# Changes along a minibinder's interface with PaaJ

The target was the bacterial phenylacetate-CoA oxygenase subunit PaaJ: MAGVVEVLAWLEDVKDPEIPVLSIIDLGIVRAVRQDDGRLTVVITPTYTGCPAMGVIESEIKAALHDHGIEQAAVEISLAPAWTTDWMTERGRQALLAYGIAPPVAGTCGVLPAALACPLCGSTRTSLLSRFGSTACKALYRCDDCREPFDHFKCH

The starting design was an 80-residue minibinder: GYELILENDKERVRIIVRDDYALYSKEDKEDVYFAPESPSPDSPTFIIERDGKTFKIILKPGSLEIDIPKGWKLISKREI

Here is the predicted structure of the unmutated complex.
Amino acid sequence: MAGVVEVLAWLEDVKDPEIPVLSIIDLGIVRAVRQDDGRLTVVITPTYTGCPAMGVIESEIKAALHDHGIEQAAVEISLAPAWTTDWMTERGRQALLAYGIAPPVAGTCGVLPAALACPLCGSTRTSLLSRFGSTACKALYRCDDCREPFDHFKCH
Amino acid sequence: GYELILENDKERVRIIVRDDYALYSKEDKEDVYFAPESPSPDSPTFIIERDGKTFKIILKPGSLEIDIPKGWKLISKREI
């Protein structure tokens, strides 16, 4: 049976269906991976209550493990504590930035940041255009220096 | 990070703690990865809940705080 460290490496290939540059490891939804008596269990927390992507993510976890010879793995859903953008890894924040999305800023939940760095040019001269970007979890900004719009992944 | 060895009357566990994960190992039979309960660049916090027992760990610059379940003792703490 593969060890937990190998499983974590394999789970790096499972991506968020809405933001595919982010693995489920980088998004912080994988809370534990355990192996008991030859049974492997992956514990995940949804990004919000009733998230429809959780079924897809469960299926993708099982498929990734199956592709590595793990035929019988369990996926458990944990609802407490609730998922927070604070669980996102630094690698995940950098992946968002490289993709052109400004990552979540700690301490800004409920209040959109005034001085948000543009993911394209690095300028902090940015303006909010809309509290809702390409999805409800994002806001839309514009860089006042390079004039490009960009999404910001909101603090949750 | 740190390697911790803890035991009670019946069992012995090893916990490896780094900035972004904790790894719980029991008698070479079981490994469990835990993501941080409160990630932080300065004080990541981990709650390791297993088999009815809970270890709470706060990793700080140059030190570690641990809340050990009743009946358990920290046998060894090694910086790694």

Below, target residues are labelled as such, and all others belong to the binder. The site combined a target strand (Arg31 to Asp36), a neighbouring target helix (Val4, Val5, Leu8) and a patch around target Pro81 and Trp87. The binder's fourth strand paired with the target strand, and the following loop reached the patch. All structures and binding outcomes here were computed, not measured.

## The pairing strand and the following loop

The first variant was p.Glu30Leu, replacing a glutamate near the like charge of target Asp36. It was predicted to lose much of its affinity. No reliable pose emerged, and the contacts did not explain the loss.

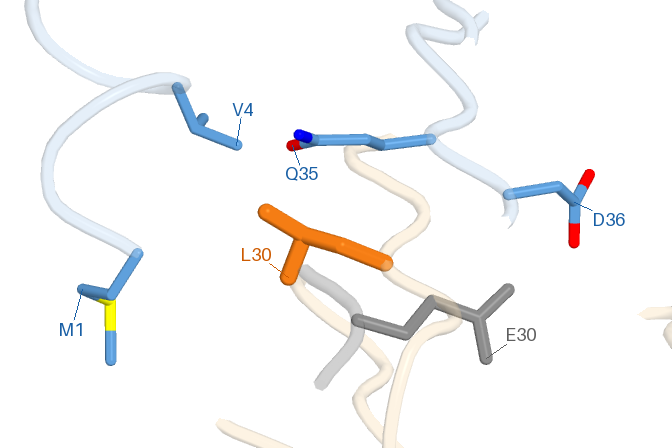
The p.Glu30Leu change near target Val4, Gln35 and Asp36, with the old side chain gray, the new one orange and target residues blue. Dashes in these pictures mark polar contacts in a single prediction; the discussion ignores those that don't recur across predictions.

In p.Glu37Tyr, the old glutamate lay against target Pro81 and hydrogen-bonded through its backbone to target Trp87. Carrying tyrosine, the binder was essentially unchanged in predicted binding. The packing went, but the backbone bond survived.

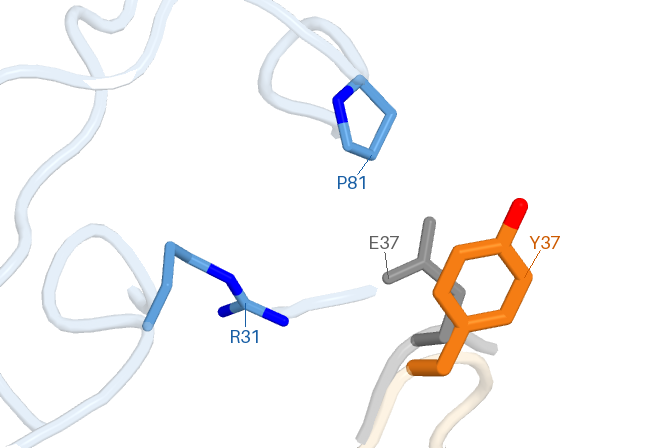
The p.Glu37Tyr change beside target Arg31 and Pro81.

Next came p.Tyr33Ile + p.Pro36Trp + p.Glu37Leu + p.Pro39His. Tyr33 had contacted target Leu8, Ala32 and Val33, while the three loop residues reached target Arg31, Pro81 and Trp87. With these in place, modelled binding was about the same as at the start. The pose shifted and the new residues made little contact, but Val32 and Phe34 settled on target Val4 and Leu8, perhaps compensating. The starting design stayed the best so far.

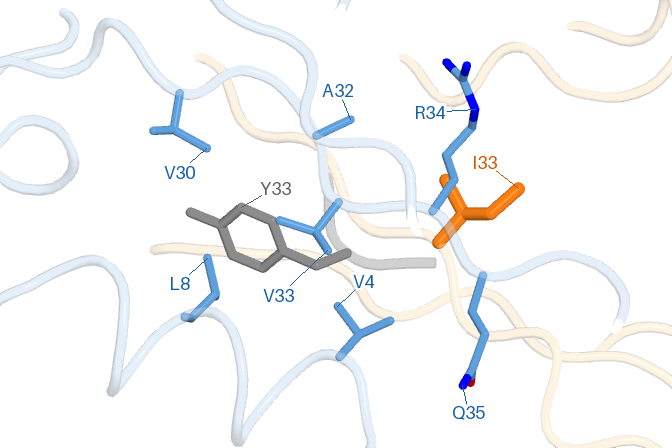
The p.Tyr33Ile change among target Val4, Leu8, Ala32 and Val33.

In p.Phe34Leu + p.Pro39Ser + p.Lys70Glu, Phe34 had grazed target Arg31 and Ala32, Pro39 had rested on target Trp87, and Lys70 had no lasting contact. The predicted hold was tighter, and this became the best design so far. The new residues made little or no contact, but Leu23 and Glu30 now met target Val5, and Arg50 bonded to the backbone of target Gln35. The benefit may have been indirect, and no single change could be credited.

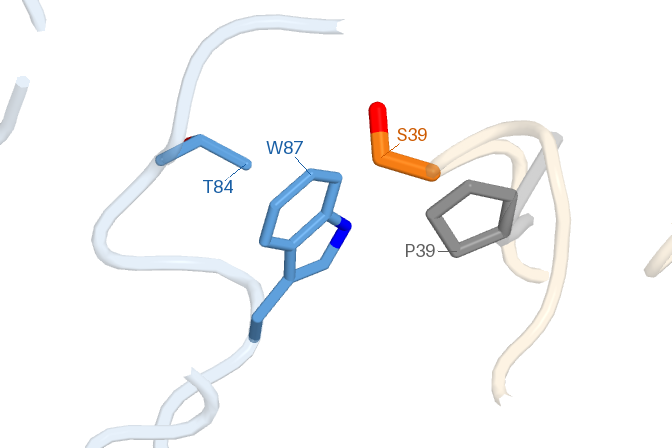
The p.Pro39Ser change near target Thr84 and Trp87, with the old binder laid onto the new pose.

## Around target Gln35 and the helix

The variant p.Leu23Phe + p.Asp31Thr + p.Leu34Glu altered a contact with target Val5, the backbone partner of target Gln35, and a light contact with target Arg31 and Ala32. It lost a great deal of predicted affinity and had no dependable pose. Extra bulk or charge near the nonpolar helix face may have contributed.

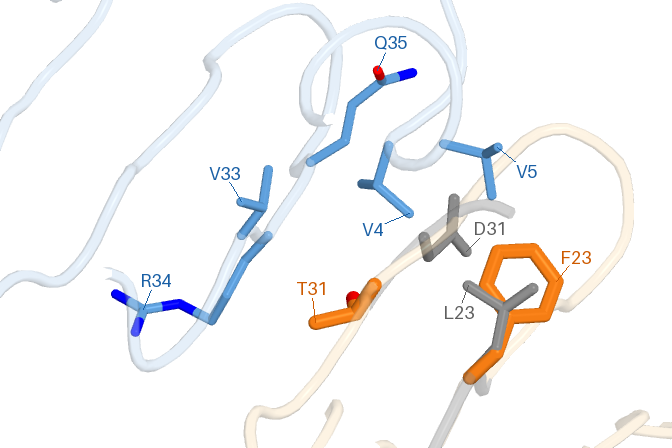
The p.Asp31Thr and p.Leu23Phe changes near target Val4, Val5 and Gln35, with the variant laid onto the earlier pose.

In p.Asp31Tyr + p.Ser39Lys + p.Arg50Phe, Asp31 and Arg50 had both bonded to target Gln35, Arg50 also formed a salt bridge with target Asp36, and Ser39 brushed target Thr84 and Trp87. Carrying these changes, the binder was impaired in modelled binding. Lys39 lay against target Thr84, but those polar bonds and the packing on target Val5 were gone, which probably mattered more.

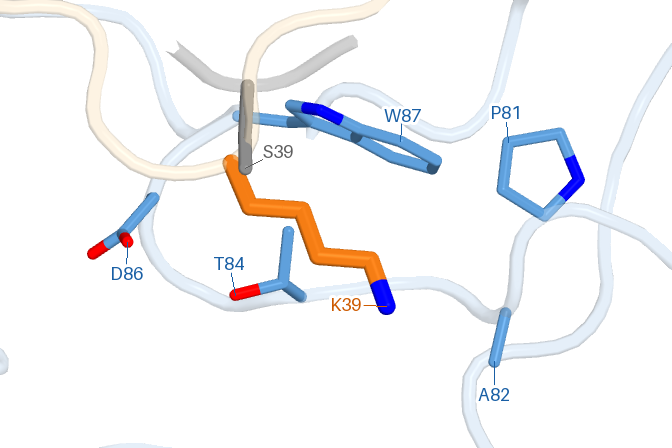
The p.Ser39Lys change near target Thr84, Asp86 and Trp87.

The single change p.Asp31Gln replaced the backbone partner of target Gln35. With it in place, predicted binding about matched the best design so far, and it was not kept. Gln31 retained the pairing and added packing and a hydrogen bond to target Val4. Losing the target Val5 contacts and Arg50's bond to target Gln35 may have offset that.

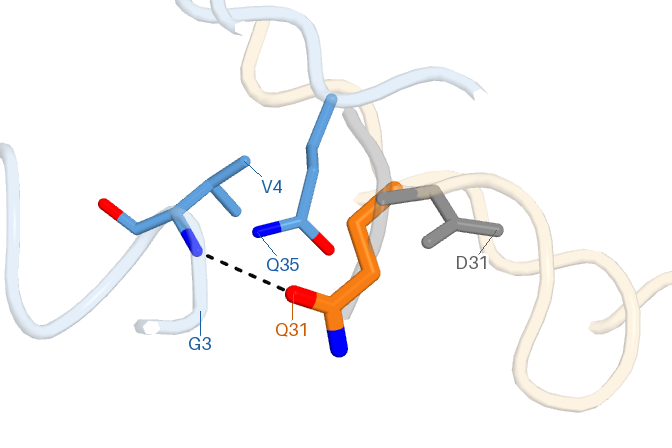
The p.Asp31Gln change beside target Gly3, Val4 and Gln35.

Then p.Ser39Gly removed a side chain that only skimmed target Thr84 and Trp87. The computed hold was neither tighter nor looser, so serine stayed. Glycine made no lasting contact, suggesting that serine's light touch contributed little.

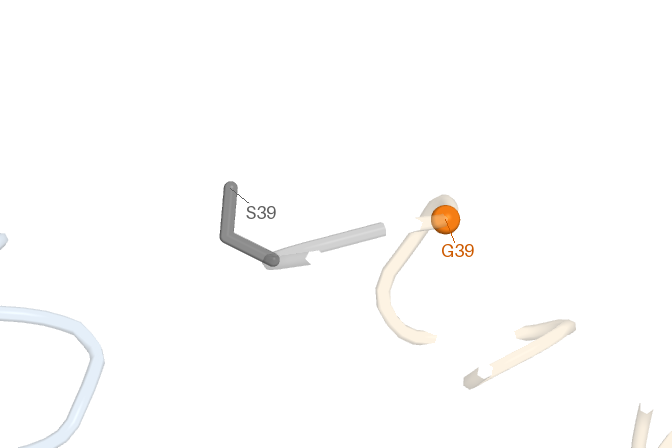
The p.Ser39Gly change, with the old binder laid onto the new pose and no target residue close enough to draw.

In p.Glu30Lys + p.Leu34Val + p.Pro36Leu + p.Arg50Asp, Glu30 had engaged target Val4 and Val5, Leu34 and Pro36 target Arg31, and Arg50 target Gln35 and Asp36. This variant's predicted affinity fell sharply, leaving no trustworthy pose. Putting an acid where arginine had paired with target Asp36 was one plausible cause.

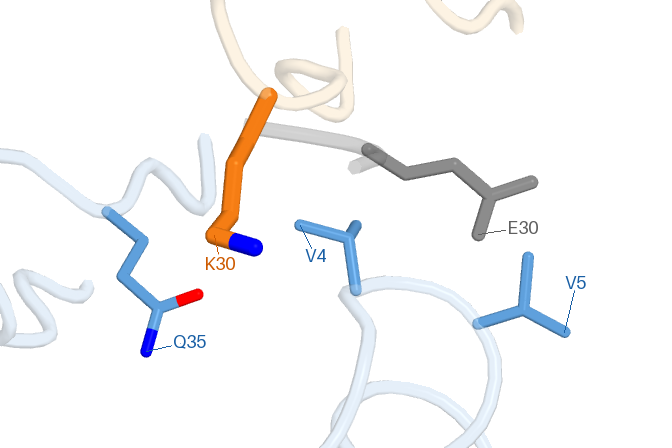
The p.Glu30Lys change near target Val4, Val5 and Gln35.

The variant p.Glu30Arg + p.Asp31Asn + p.Tyr33Phe + p.Glu37Pro replaced the backbone partners of target Val4, Gln35 and Val33, plus a faint contact with target Pro81. Carrying it, the binder was impaired in predicted binding. The pose moved: Arg30 paired with target Gln35, Asn31 met target Arg34, and Phe33 and Pro37 made only glancing contacts. The loss of Tyr33's packing may have hurt in this pose.

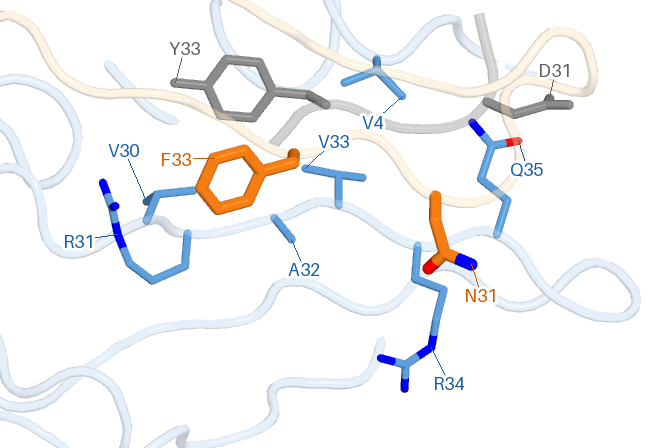
The p.Tyr33Phe and p.Asp31Asn changes along target Val30 to Gln35.

Tried alone, p.Asp31Thr again changed the residue paired with target Gln35. With it in place, modelled binding was weaker than for the best design so far. Thr31 kept the pairing and touched target Val4, while the same neighbouring contacts disappeared as with glutamine. Threonine lacked glutamine's extra hydrogen bond, which might explain the difference.

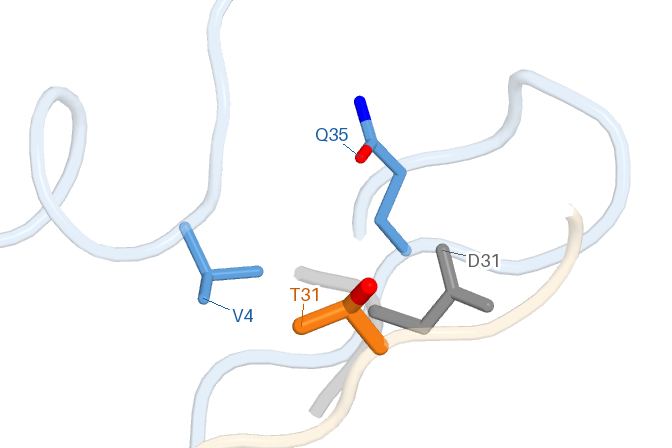
The p.Asp31Thr change beside target Val4 and Gln35.

In p.Glu30Phe + p.Asp31Met + p.Ala35Glu + p.Arg50Glu, the first three residues had made backbone bonds to target Val4, Gln35 and Arg31, and Arg50 had bridged to target Asp36. The predicted hold was looser. In a shifted pose, Phe30 lay on target Val4, Met31 on target Arg34, and Glu35 on target Arg31 and Trp87, but Glu50 had no steady partner. The new packing apparently did not repay the lost contacts.

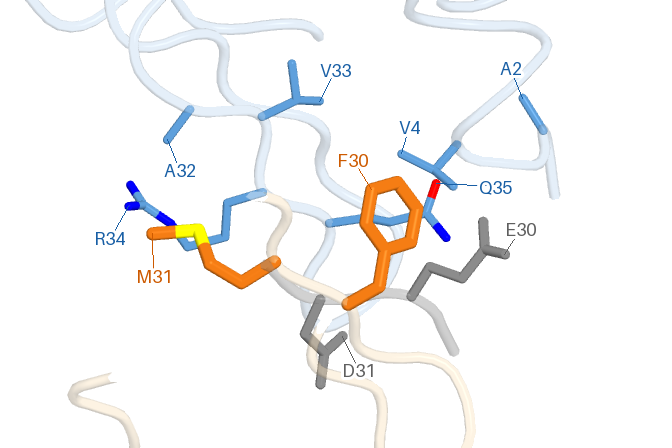
The p.Glu30Phe and p.Asp31Met changes near target Val4, Arg34 and Gln35, with the old binder laid onto the new pose.

## Along the strand toward target Arg31

The variant p.Asp31His + p.Leu34Asp + p.Ser39Tyr changed the partner of target Gln35 and two residues lightly touching target Arg31 and Trp87. It lost much of its predicted affinity and could not be placed reliably. As with glutamate earlier, an acid at binder position 34 was a suspect, though never tested alone.

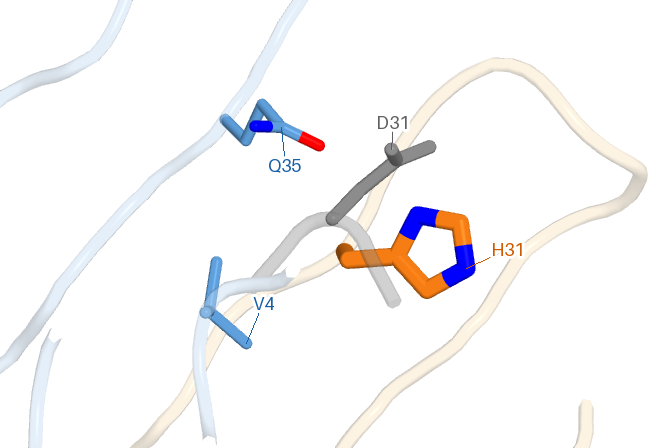
The p.Asp31His change beside target Val4 and Gln35.

In p.Val32Phe + p.Tyr33Val + p.Leu34Gln + p.Pro36Glu, Tyr33 had nestled against target Val4, Leu8, Ala32 and Val33, its two neighbours had grazed the target strand, and Pro36 had bonded to target Arg31. Carrying these changes, the binder was severely impaired in modelled binding. No convincing pose remained, possibly because three consecutive strand side chains had been reshaped at once.

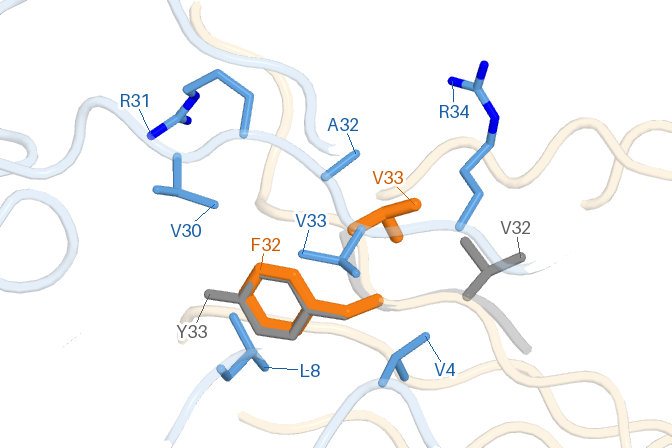
The p.Tyr33Val and p.Val32Phe changes near target Val4, Leu8 and Val33, with the variant laid onto the earlier pose.

Next was p.Ala35Ser + p.Glu37Tyr + p.Arg50Leu. Ala35 had paired with target Arg31, Glu37 had skimmed target Pro81, and Arg50 had held target Gln35 and Asp36. With these in place, predicted binding was far weaker, with no reliable pose. Since Tyr37 had been tolerated in the starting design, suspicion fell on the other two changes.

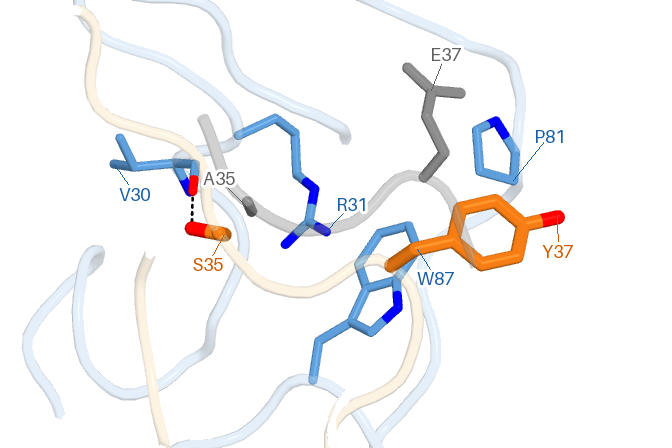
The p.Ala35Ser and p.Glu37Tyr changes near target Arg31, Pro81 and Trp87.

The change p.Ala35Pro replaced an alanine that both lay against target Arg31 and paired with its backbone. The computed hold was tighter, making this the best design so far. Proline, which has no backbone NH to donate, lost that pairing and only brushed target Trp87. However, Tyr21 reached target Val5, Asp28 paired with target Asp37, and Glu30 replaced Asp31 opposite target Gln35. Proline may have favored a better-fitting strand register.

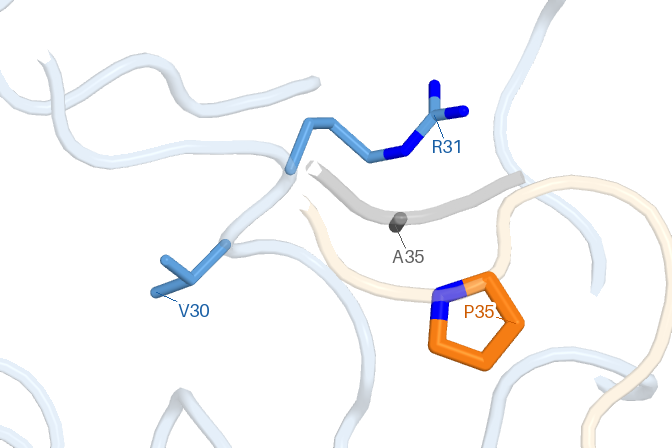
The p.Ala35Pro change beside target Val30 and Arg31.

## The flanks at target Asp36 and Trp87

In p.Lys29Arg + p.Glu30Gln + p.Pro36Met + p.Glu37Tyr, Lys29 had rested on target Asp36 and Glu30 had engaged target Val4 and Gln35. Pro36 had a backbone bond to target Trp87, which Glu37 only grazed. This variant gained a great deal of predicted affinity and became the best design so far. Arg29 added a salt bridge to target Asp36, and Gln30 kept its packing and strand pairing without a negative charge. Met36 covered target Pro81 and Trp87, Tyr37 joined it on the tryptophan, and Leu34 settled against target Leu8 and Arg31. Better charge matching and more nonpolar burial probably both helped, though no change was isolated here.

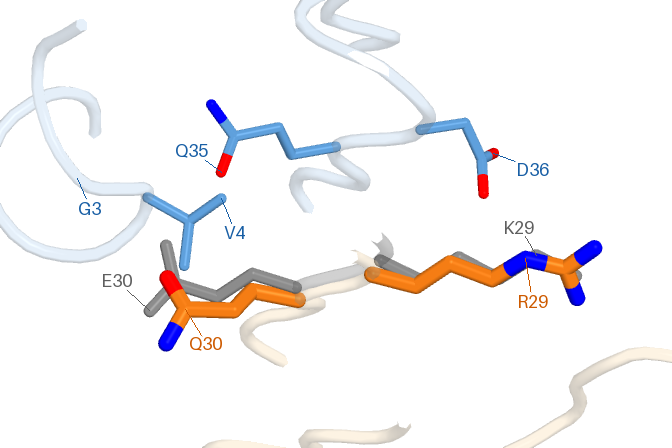
The p.Glu30Gln and p.Lys29Arg changes near target Val4, Gln35 and Asp36.

In p.Asp28His, the old aspartate was by now only just touching target Gln35. Carrying histidine, the binder was essentially unchanged in predicted binding, and aspartate stayed. His28 merely skimmed target Gln35 and Asp37, consistent with a peripheral position.

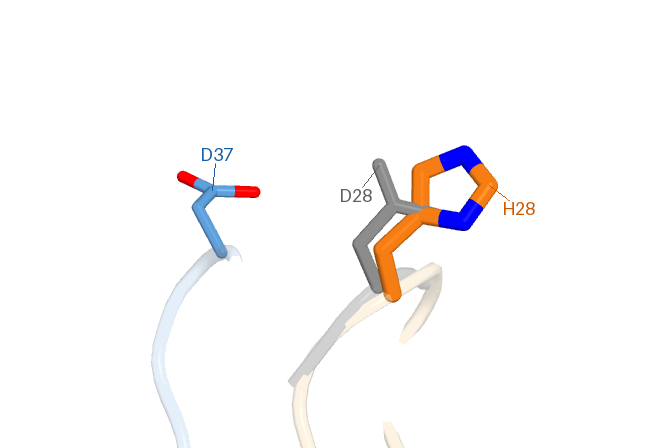
The p.Asp28His change beside target Asp37.

## The whole interface

The best design overall, predicted to bind far better than the start, carried p.Lys29Arg + p.Glu30Gln + p.Phe34Leu + p.Ala35Pro + p.Pro36Met + p.Glu37Tyr + p.Pro39Ser + p.Lys70Glu.

Its sequence was: GYELILENDKERVRIIVRDDYALYSKEDRQDVYLPMYSSSPDSPTFIIERDGKTFKIILKPGSLEIDIPEGWKLISKREI

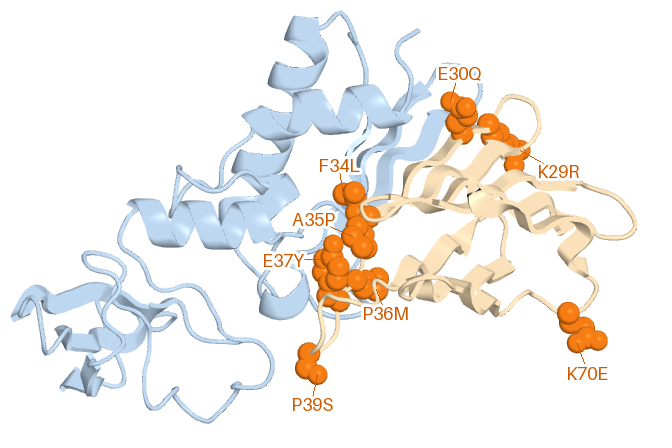
The final complex, with the target pale blue, the binder pale orange and side chains that differ from the start as orange spheres.

The predictions favored a binder strand whose positions 30, 32 and 34 paired with the backbones of target Gln35, Val33 and Arg31, followed by proline at 35. Neutral, polar Gln30 and aliphatic Val32 and Leu34 covered target Val4 and Leu8, with aromatic Tyr21 on target Val5. At one end, the favored design offered target Asp36 two positive charges, Arg29 and Arg50. At the other, it laid large, mostly nonpolar Met36 and Tyr37 over the target Pro81 and Trp87 patch. Binder positions 28 and 39 tolerated the single changes tried.

In the earlier strand register, the predictions disfavored leucine at binder position 30 and threonine at 31. Every variant that removed Arg50 or put a polar or acidic residue at 34 also fared worse, so both looked worth avoiding, although those changes always came with others.